# Mutating a Minibinder Against a Maribacter Sorting Domain Protein

The target is the Por secretion system C-terminal sorting domain-containing protein from Maribacter.

Target sequence: MKNVLLYFIFITTIHVGFSQSNKHEISVDIKNTIKIKVFPNPATNVINVLGLNNSPNASIIITDIYGTQVISHQWVINHNALNIPINKLEKGIYLITIQTEHQNIHRKFFKE

Starting binder: SNISPNYYDPELLEEIKKEVKRLIKKHIKKAKTIDEAMDMLSAIAYLISQKFPMSDKGYYYFSKFFEEESSKVFKKLEQ

Co-folded model of the target and the binder:
Amino acid sequence: MKNVLLYFIFITTIHVGFSQSNKHEISVDIKNTIKIKVFPNPATNVINVLGLNNSPNASIIITDIYGTQVISHQWVINHNALNIPINKLEKGIYLITIQTEHQNIHRKFFKE
Amino acid sequence: SNISPNYYDPELLEEIKKEVKRLIKKHIKKAKTIDEAMDMLSAIAYLISQKFPMSDKGYYYFSKFFEEESSKVFKKLEQ
Repeated sequence: MKNVLLYFIFITTIHVGFSQSNKHEISVDIKNTIKIKVFPNPATNVINVLGLNNSPNASIIITDIYGTQVISHQWVINHNALNIPINKLEKGIYLITIQTEHQNIHRKFFKE
Repeated sequence: SNISPNYYDPELLEEIKKEVKRLIKKHIKKAKTIDEAMDMLSAIAYLISQKFPMSDKGYYYFSKFFEEESSKVFKKLEQ
């Protein structure tokens, strides 16, 4: 009796995990992760990033089109989001890079 | 001939603006540093995005409003 119950649990677990893993690996990375949103774009004074995983040690780097780091900040992500003042940046295109132990995110935005 | 799948609701946007201002007012006293203000504003942006699903046009207007409110918070701390 006990061995039959454990066998059912094992089979059920394998089927659920296998089906989900095989069919939607790329979709899970895109759809089931909260979509990364960078706003406003264009931005004037502040950039916001939504959809981040929390992390006790995040590296946030903003670079210009020449690869120059114009903002570099170590941060604790507590609320799945960032709000960063950018009022001192020149007008132009920038790349924001956010690195944690499990996430490496790159997004472009336009500062006006 | 354009069909807009996303249309702008001014009453919803006004509700969102009121909620943002309420949340900032409620939490601003605990945001004494730039880092604390960034944390507070990040939390507010996330909460608003979860509470009020917005069309692309709604996000555009919200984004500009929230940028202005965020800028006011940071400027206050620079004094």

All structures and binding outcomes here are predictions drawn from models of the target and binder together, not measurements.

## Round 1

Problem: The starting binder is the first parent. What happens when its helix 3 takes the mutation Ser70 to Tyr?

Solution: Predicted binding is weaker. Ser70 rests against target Val46 and hydrogen-bonds to target Asn83, whereas the tyrosine variant cannot be placed reliably. The ring is probably too large for the space, and the parent stays.

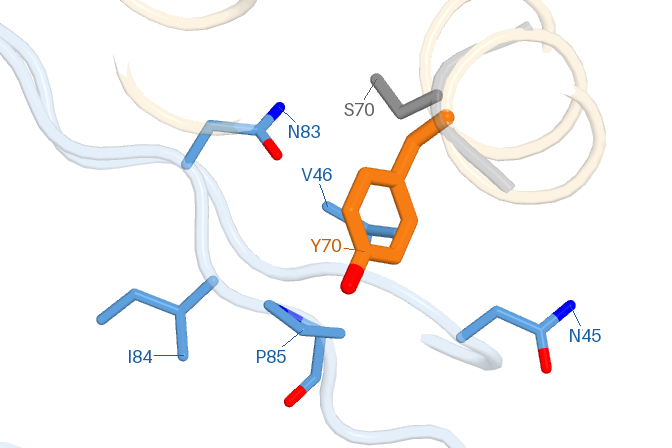
Ser70 to Tyr, overlaid on the parent's pose, with the old side chain gray, the new one orange, and target residues including Val46 and Asn83 blue. Dashes in these pictures mark polar contacts in a single prediction; some don't hold up in repeat predictions, and the text doesn't count them.

## Round 2

Problem: How does Asp39 to Gly, in binder helix 2, fare?

Solution: The prediction is essentially unchanged. Aspartate contacts target Trp75 and hydrogen-bonds to target His79, while glycine only grazes them. Those interactions seem to add little overall, but with no gain, Asp39 remains.

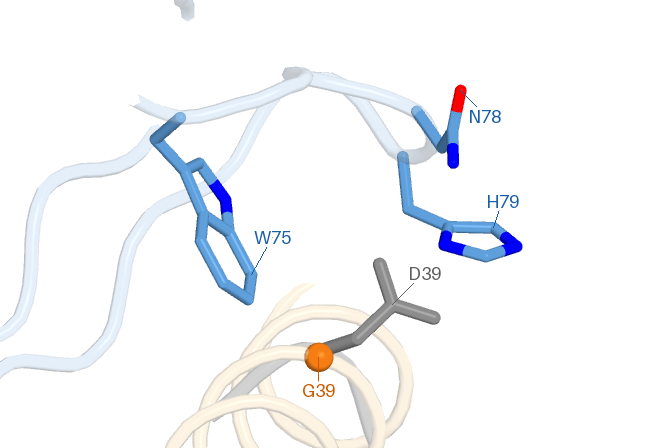
Asp39 to Gly beside target Trp75, Asn78 and His79.

## Round 3

Problem: What does Ser42 to Asp do in binder helix 2?

Solution: It is disfavored by the calculation. Serine fits against target Ala81 and Leu82 and hydrogen-bonds to the backbone of target Asn83. With aspartate the binding arrangement becomes uncertain, perhaps because this close approach cannot accommodate a larger, charged group.

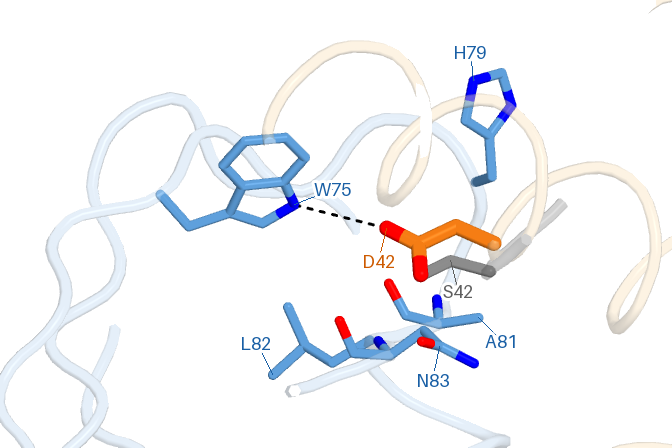
Ser42 to Asp near target Ala81, Leu82 and Asn83.

## Round 4

Problem: Tyr59 to Trp exchanges one aromatic residue for another in binder helix 3. Does the choice matter?

Solution: The mutation is predicted to boost binding greatly. Tyrosine contacts only target Lys37, while tryptophan also reaches target Phe39 and Leu50. Its broader ring plausibly buries more nonpolar surface, outweighing the loss of the hydrogen bond between binder Ser42 and the backbone of target Asn83. This variant becomes the parent.

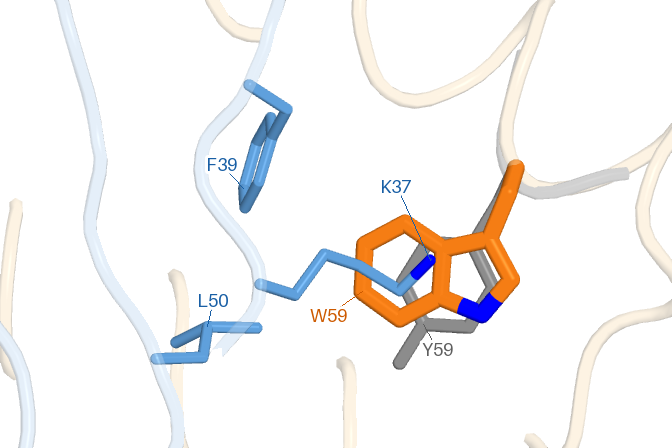
Tyr59 to Trp with target Lys37, Phe39 and Leu50, the old binder overlaid on the new pose.

## Round 5

Problem: How does Ile34 to Arg, in binder helix 2, compare with the new parent?

Solution: It comes out behind in the prediction. Isoleucine only brushes target Pro85, and arginine makes fuller contact with it, so the contacts do not explain the decline. The parent keeps Ile34.

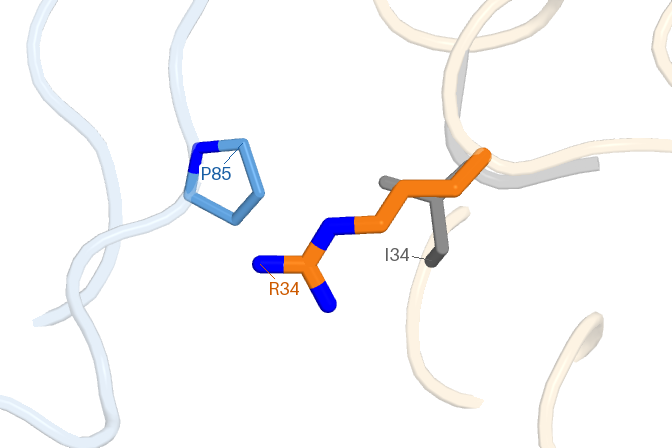
Ile34 to Arg next to target Pro85.

## Round 6

Problem: What follows from Leu41 to Phe in binder helix 2?

Solution: The variant is a poorer predicted binder. Both side chains lie against target Asn83. Elsewhere, binder Met38 gains contact with target His73 and binder Ser42 recovers its bond to the Asn83 backbone, but binder Ser70 loses its hold on target Val46 and Asn83. The bulkier ring may disturb how helix 3 sits.

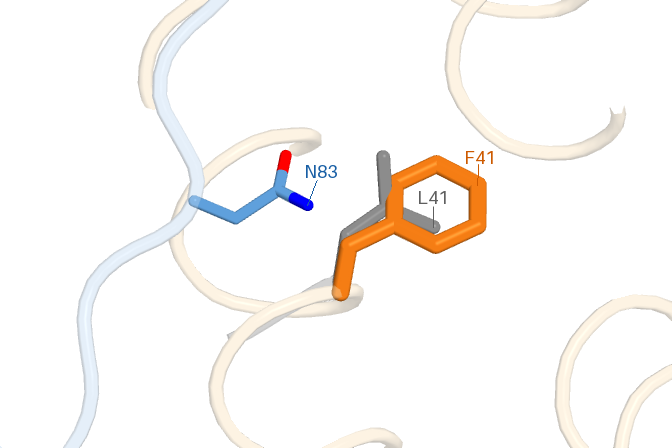
Leu41 to Phe beside target Asn83.

## Round 7

Problem: What is the effect of Glu78 to Tyr, in the loop at the binder's C-terminus?

Solution: Predicted binding is much weaker. Glutamate scarcely reaches target Asn87, and tyrosine makes no lasting contact with the target. So small a difference leaves the large decline unexplained.

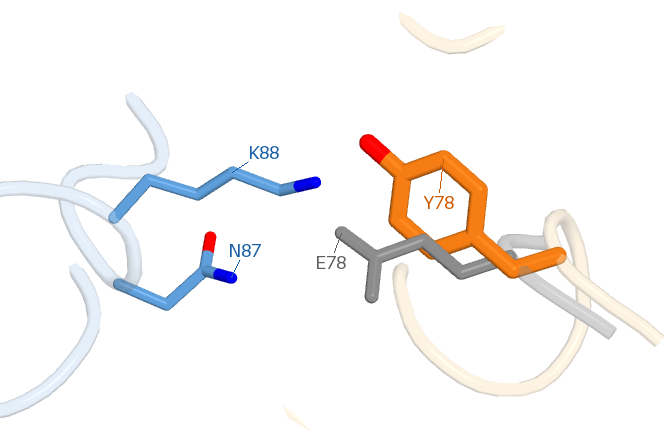
Glu78 to Tyr with target Asn87 and Lys88.

## Round 8

Problem: Phe74 to Val puts a smaller hydrophobic residue in binder helix 3. How does it fare?

Solution: The calculation strongly disfavors it. Phenylalanine spans target Val46 and Pro85, while the valine variant has no dependable placement. Valine is probably too short to cover this nonpolar patch.

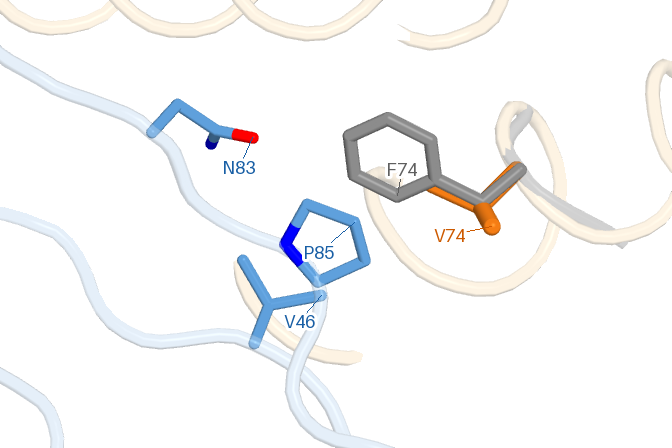
Phe74 to Val, overlaid on the parent's pose, with target Val46, Asn83 and Pro85.

## Round 9

Problem: What results from Met38 to Val in binder helix 2?

Solution: It is predicted to diminish binding sharply. Methionine lies across target Trp75, Asn83, Ile84 and Pro85, but valine loses Ile84 and Pro85, and the binder shifts. Binder Asp35, Asp39 and Ser42 gain hydrogen bonds to target His73, Asn78 and the Asn83 backbone, respectively. These apparently cannot replace the reach of a long, flexible, nonpolar side chain.

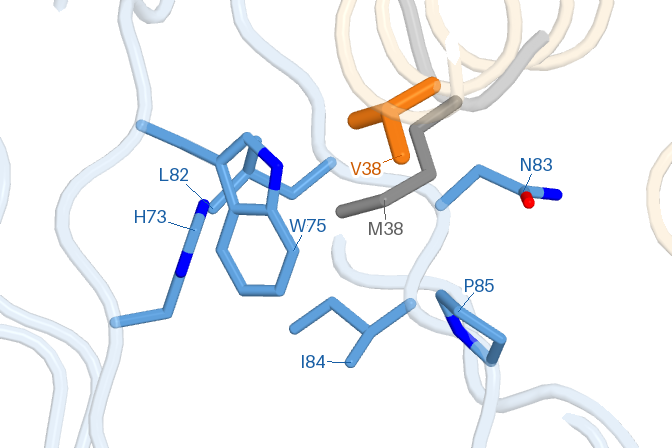
Met38 to Val among target Trp75, Asn83, Ile84 and Pro85.

## Round 10

Problem: How does the design respond to Ala43 to Met in binder helix 2?

Solution: Predicted binding is stronger. Both residues contact target His79, so no new partner accounts for the gain, though the longer methionine may cover more of the histidine ring. Met43 joins Trp59 in the parent.

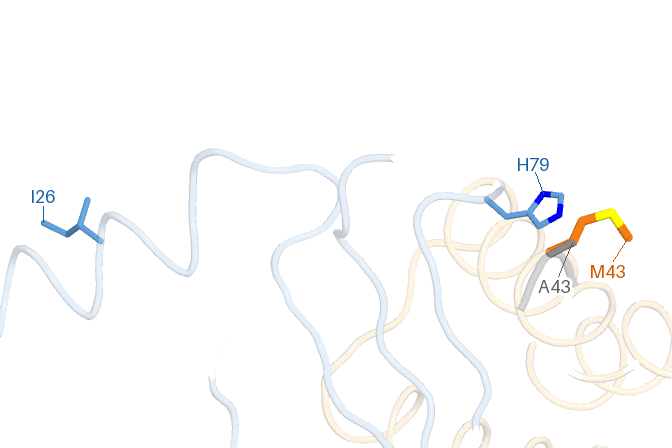
Ala43 to Met beside target His79.

## Round 11

Problem: What do Glu67 to Gln and Ser71 to Thr do together in binder helix 3?

Solution: The pair comes out behind in the prediction. Glu67 hydrogen-bonds to the backbone of target Thr44, Asn45 and Val46. Glutamine adds a bond to the Thr44 side chain but loses touch with target Ala43 and Val46. Thr71 keeps serine's contact with target Asn45 and adds a hydrogen bond. A carboxylate may suit this run of backbone NH groups better, although the mutations' effects cannot be separated.

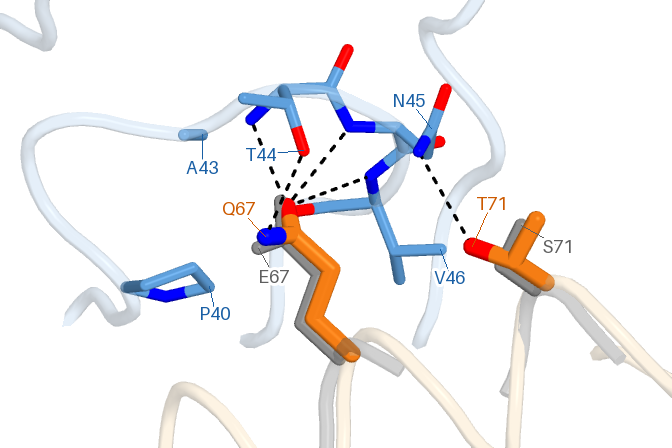
Glu67 to Gln and Ser71 to Thr with target Pro40, Thr44, Asn45 and Val46.

## Round 12

Problem: The binder takes Ile34 to Tyr in helix 2 and Glu78 to Phe in its terminal loop. What happens?

Solution: This is a far poorer predicted binder. Tyr34 meets target Pro85 more fully than isoleucine does, and neither residue at binder position 78 holds a stable contact. Binder Ser42 bonds to the target Asn83 backbone, and binder Lys64 settles against target Pro40. These gains do not account for the result.

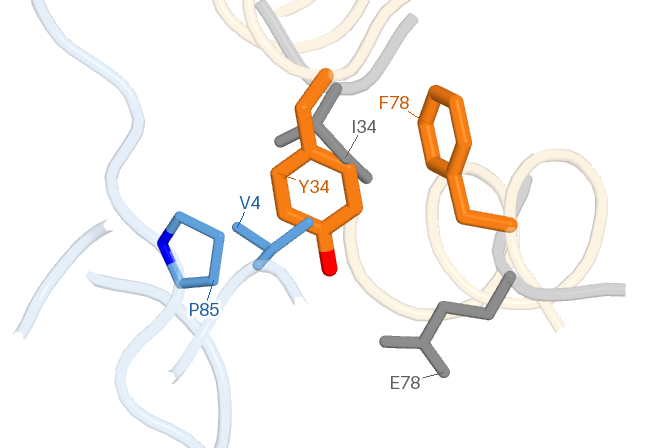
Ile34 to Tyr and Glu78 to Phe with target Pro85, the old binder overlaid on the new pose.

## Round 13

Problem: How do Ser42 to Phe and Met43 to Ser, neighbors in binder helix 2, fare together?

Solution: They are heavily disfavored by the calculation. In the parent, Ser42 nestles against target Ala81 and Leu82 and Met43 against target His79, but the variant's position is uncertain. Crowding by phenylalanine, reduced coverage of His79, or both could be responsible.

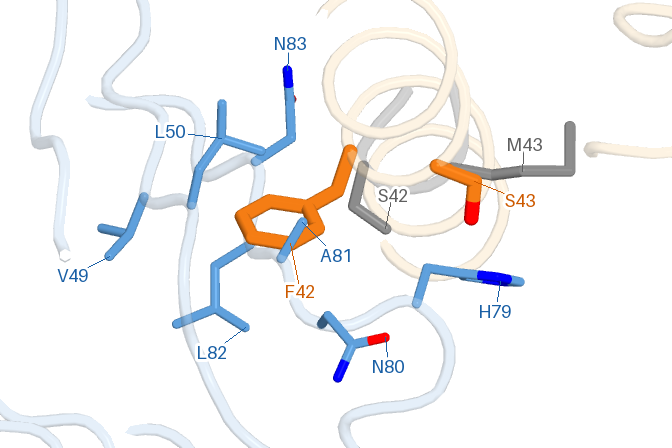
Ser42 to Phe and Met43 to Ser, overlaid on the parent's pose, with target His79, Ala81 and Leu82.

## Round 14

Problem: Ser70 to Gln lengthens a polar side chain in binder helix 3. What is the result?

Solution: Predicted binding is far weaker. Glutamine keeps serine's links to target Val46 and Asn83 and adds a hydrogen bond to target Asn48. Binder Ser42 and the binder Met38 backbone gain bonds to Asn83, yet binder Leu41 and Ser42 lose their packing against target Asn83 and Leu82, respectively. Together with round 1, this suggests that a larger residue here spoils the surrounding fit.

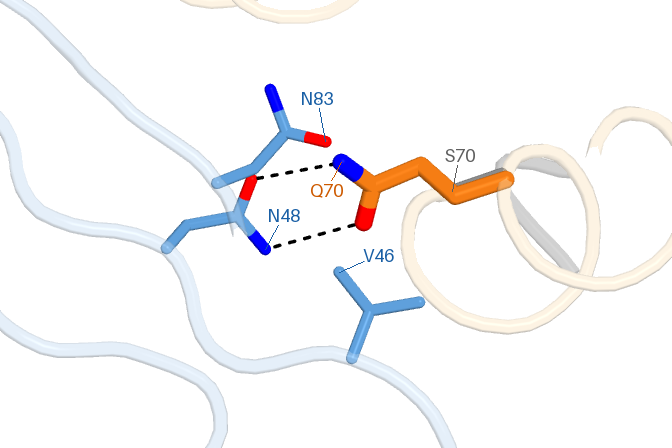
Ser70 to Gln near target Val46, Asn48 and Asn83.

## Round 15

Problem: What happens when Leu41 to Phe in binder helix 2 is combined with Ser63 to Asn in helix 3?

Solution: The combination falls far behind in the prediction. The parent's Leu41 contacts target Asn83, and its Ser63 sits against target Phe39 and Pro40. No reliable arrangement emerges for the variant. Phe41 is unfavorable alone in round 6, so the share due to Asn63 is unclear.

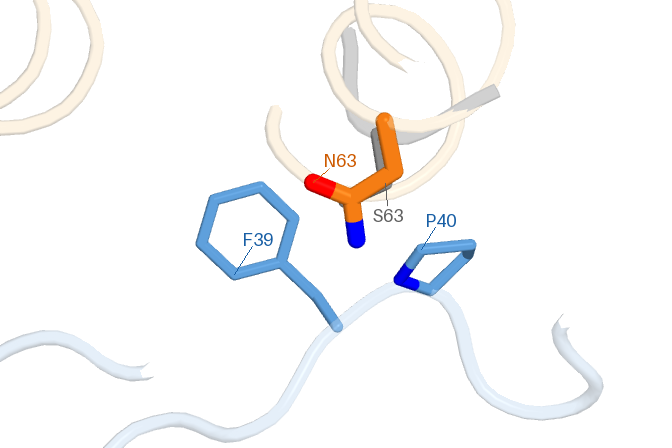
Ser63 to Asn, overlaid on the parent's pose, with target Phe39 and Pro40.

## Round 16

Problem: How does Lys64 to Arg, in binder helix 3, compare with the parent?

Solution: The two are about level in the prediction. Lysine skims target Pro40, Pro42, Thr44 and Glu112, while arginine hydrogen-bonds to the Pro42 backbone. That bond may do little more than replace one to water, and Lys64 stays.

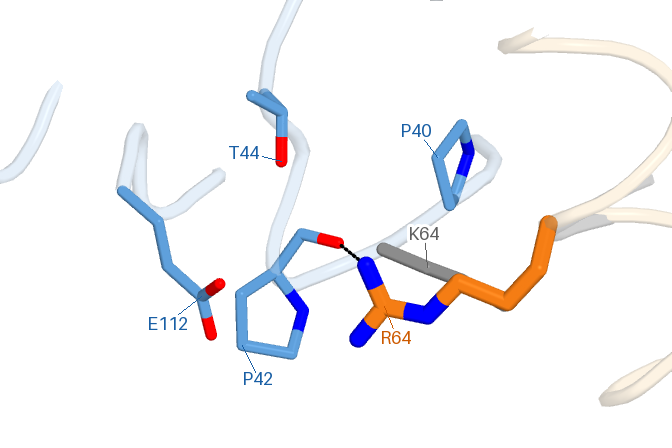
Lys64 to Arg near target Pro40, Pro42, Thr44 and Glu112.

## Round 17

Problem: The binder takes Phe74 to Tyr in helix 3 and Glu78 to Gly in its terminal loop. What happens?

Solution: The pair is favored by the calculation. Tyrosine retains the ring's contacts with target Val46 and Pro85, and its hydroxyl hydrogen-bonds to the backbone and side chain of target Asn83. Binder Ser42 also regains its bond to that backbone. Neither Glu78 nor Gly78 steadily engages the target, which makes Tyr74 a plausible source of the gain, but neither mutation is tested alone. Both pass into the parent.

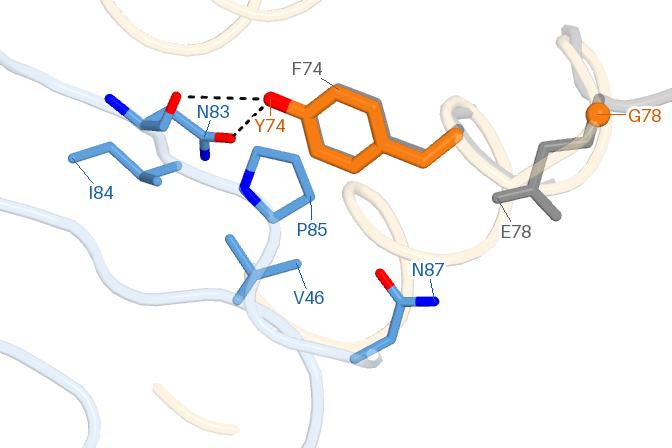
Phe74 to Tyr and Glu78 to Gly with target Val46, Asn83, Pro85 and Asn87.

## Round 18

Problem: What does Tyr74 to Ile do in binder helix 3?

Solution: It is predicted to diminish binding greatly. Isoleucine still touches target Pro85 but gives up target Val46 and the hydrogen bonds to target Asn83. Binder Ser42 loses its Asn83 bond too, while binder Met38 gains contact with Asn83 and binder Lys64 bonds to the target Pro42 backbone. Like valine, isoleucine seems to lack the reach of an aromatic ring.

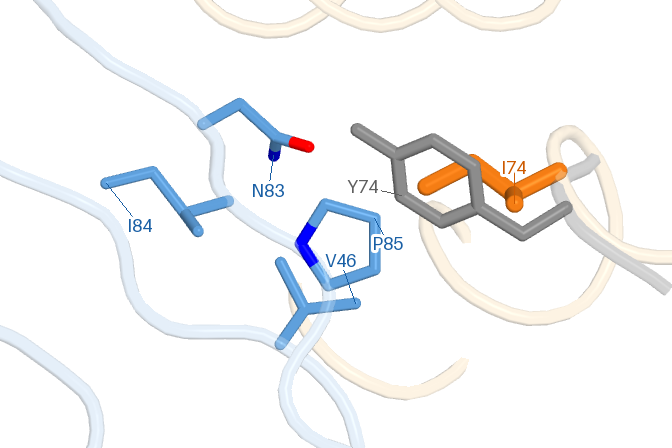
Tyr74 to Ile beside target Val46, Asn83 and Pro85.

## Round 19

Problem: What is the effect of Asp39 to Glu in binder helix 2?

Solution: Predicted binding is about the same, so the parent stands. Glutamate keeps the hydrogen bond to target His79, leans against that residue and adds a bond to target Asn78. As with glycine, altering these contacts appears to matter little.

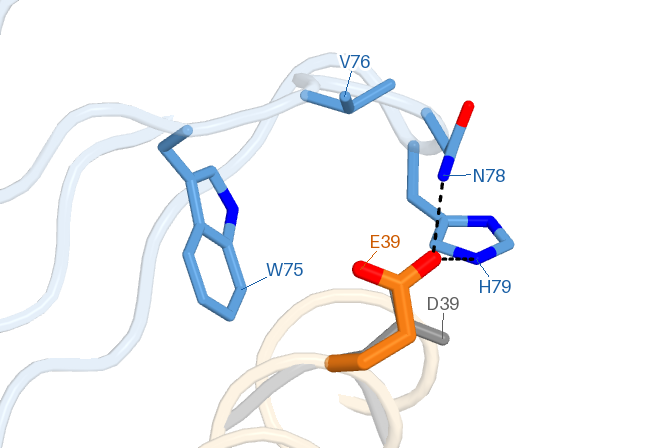
Asp39 to Glu near target Trp75, Asn78 and His79.

## What the target wants from a binder

The best design comes from round 17 and is a far better predicted binder than the start, with a confidently modeled interface. It carries Ala43 to Met, Tyr59 to Trp, Phe74 to Tyr and Glu78 to Gly.

Final binder: SNISPNYYDPELLEEIKKEVKRLIKKHIKKAKTIDEAMDMLSMIAYLISQKFPMSDKGWYYFSKFFEEESSKVYKKLGQ

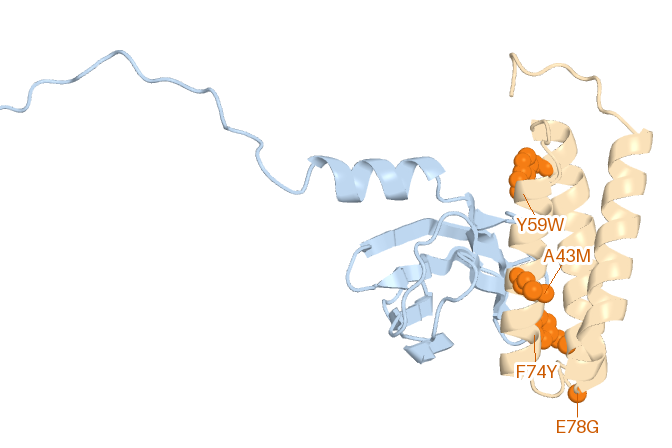
The final complex, with the target pale blue, the binder pale orange, and side chains that differ from the start as orange spheres.

The predictions favor long or aromatic side chains where binder helices 2 and 3 must reach across the target's strands. Binder Trp59 covers target Lys37, Phe39 and Leu50, binder Met38 spans target Trp75, Ile84 and Pro85, and binder Met43 meets target His79. Binder position 74 does best with a ring over target Val46 and Pro85, and tyrosine, favored alongside Gly78, also bonds to target Asn83.

Where the chains approach closely, the predictions favor small serines at binder positions 42 and 70, and leucine over phenylalanine at 41. They also support keeping binder Glu67 against the backbone of target Thr44 to Val46, though that evidence comes from a paired mutation. Binder positions 39 and 64 tolerate the changes tried.

On this computed evidence, a binder should avoid bulk at 42 or 70, aspartate at 42, short branched residues at 38 or 74, arginine at 34 and tyrosine at 78. Extra hydrogen bonds are not predicted to help when they come at the cost of existing packing.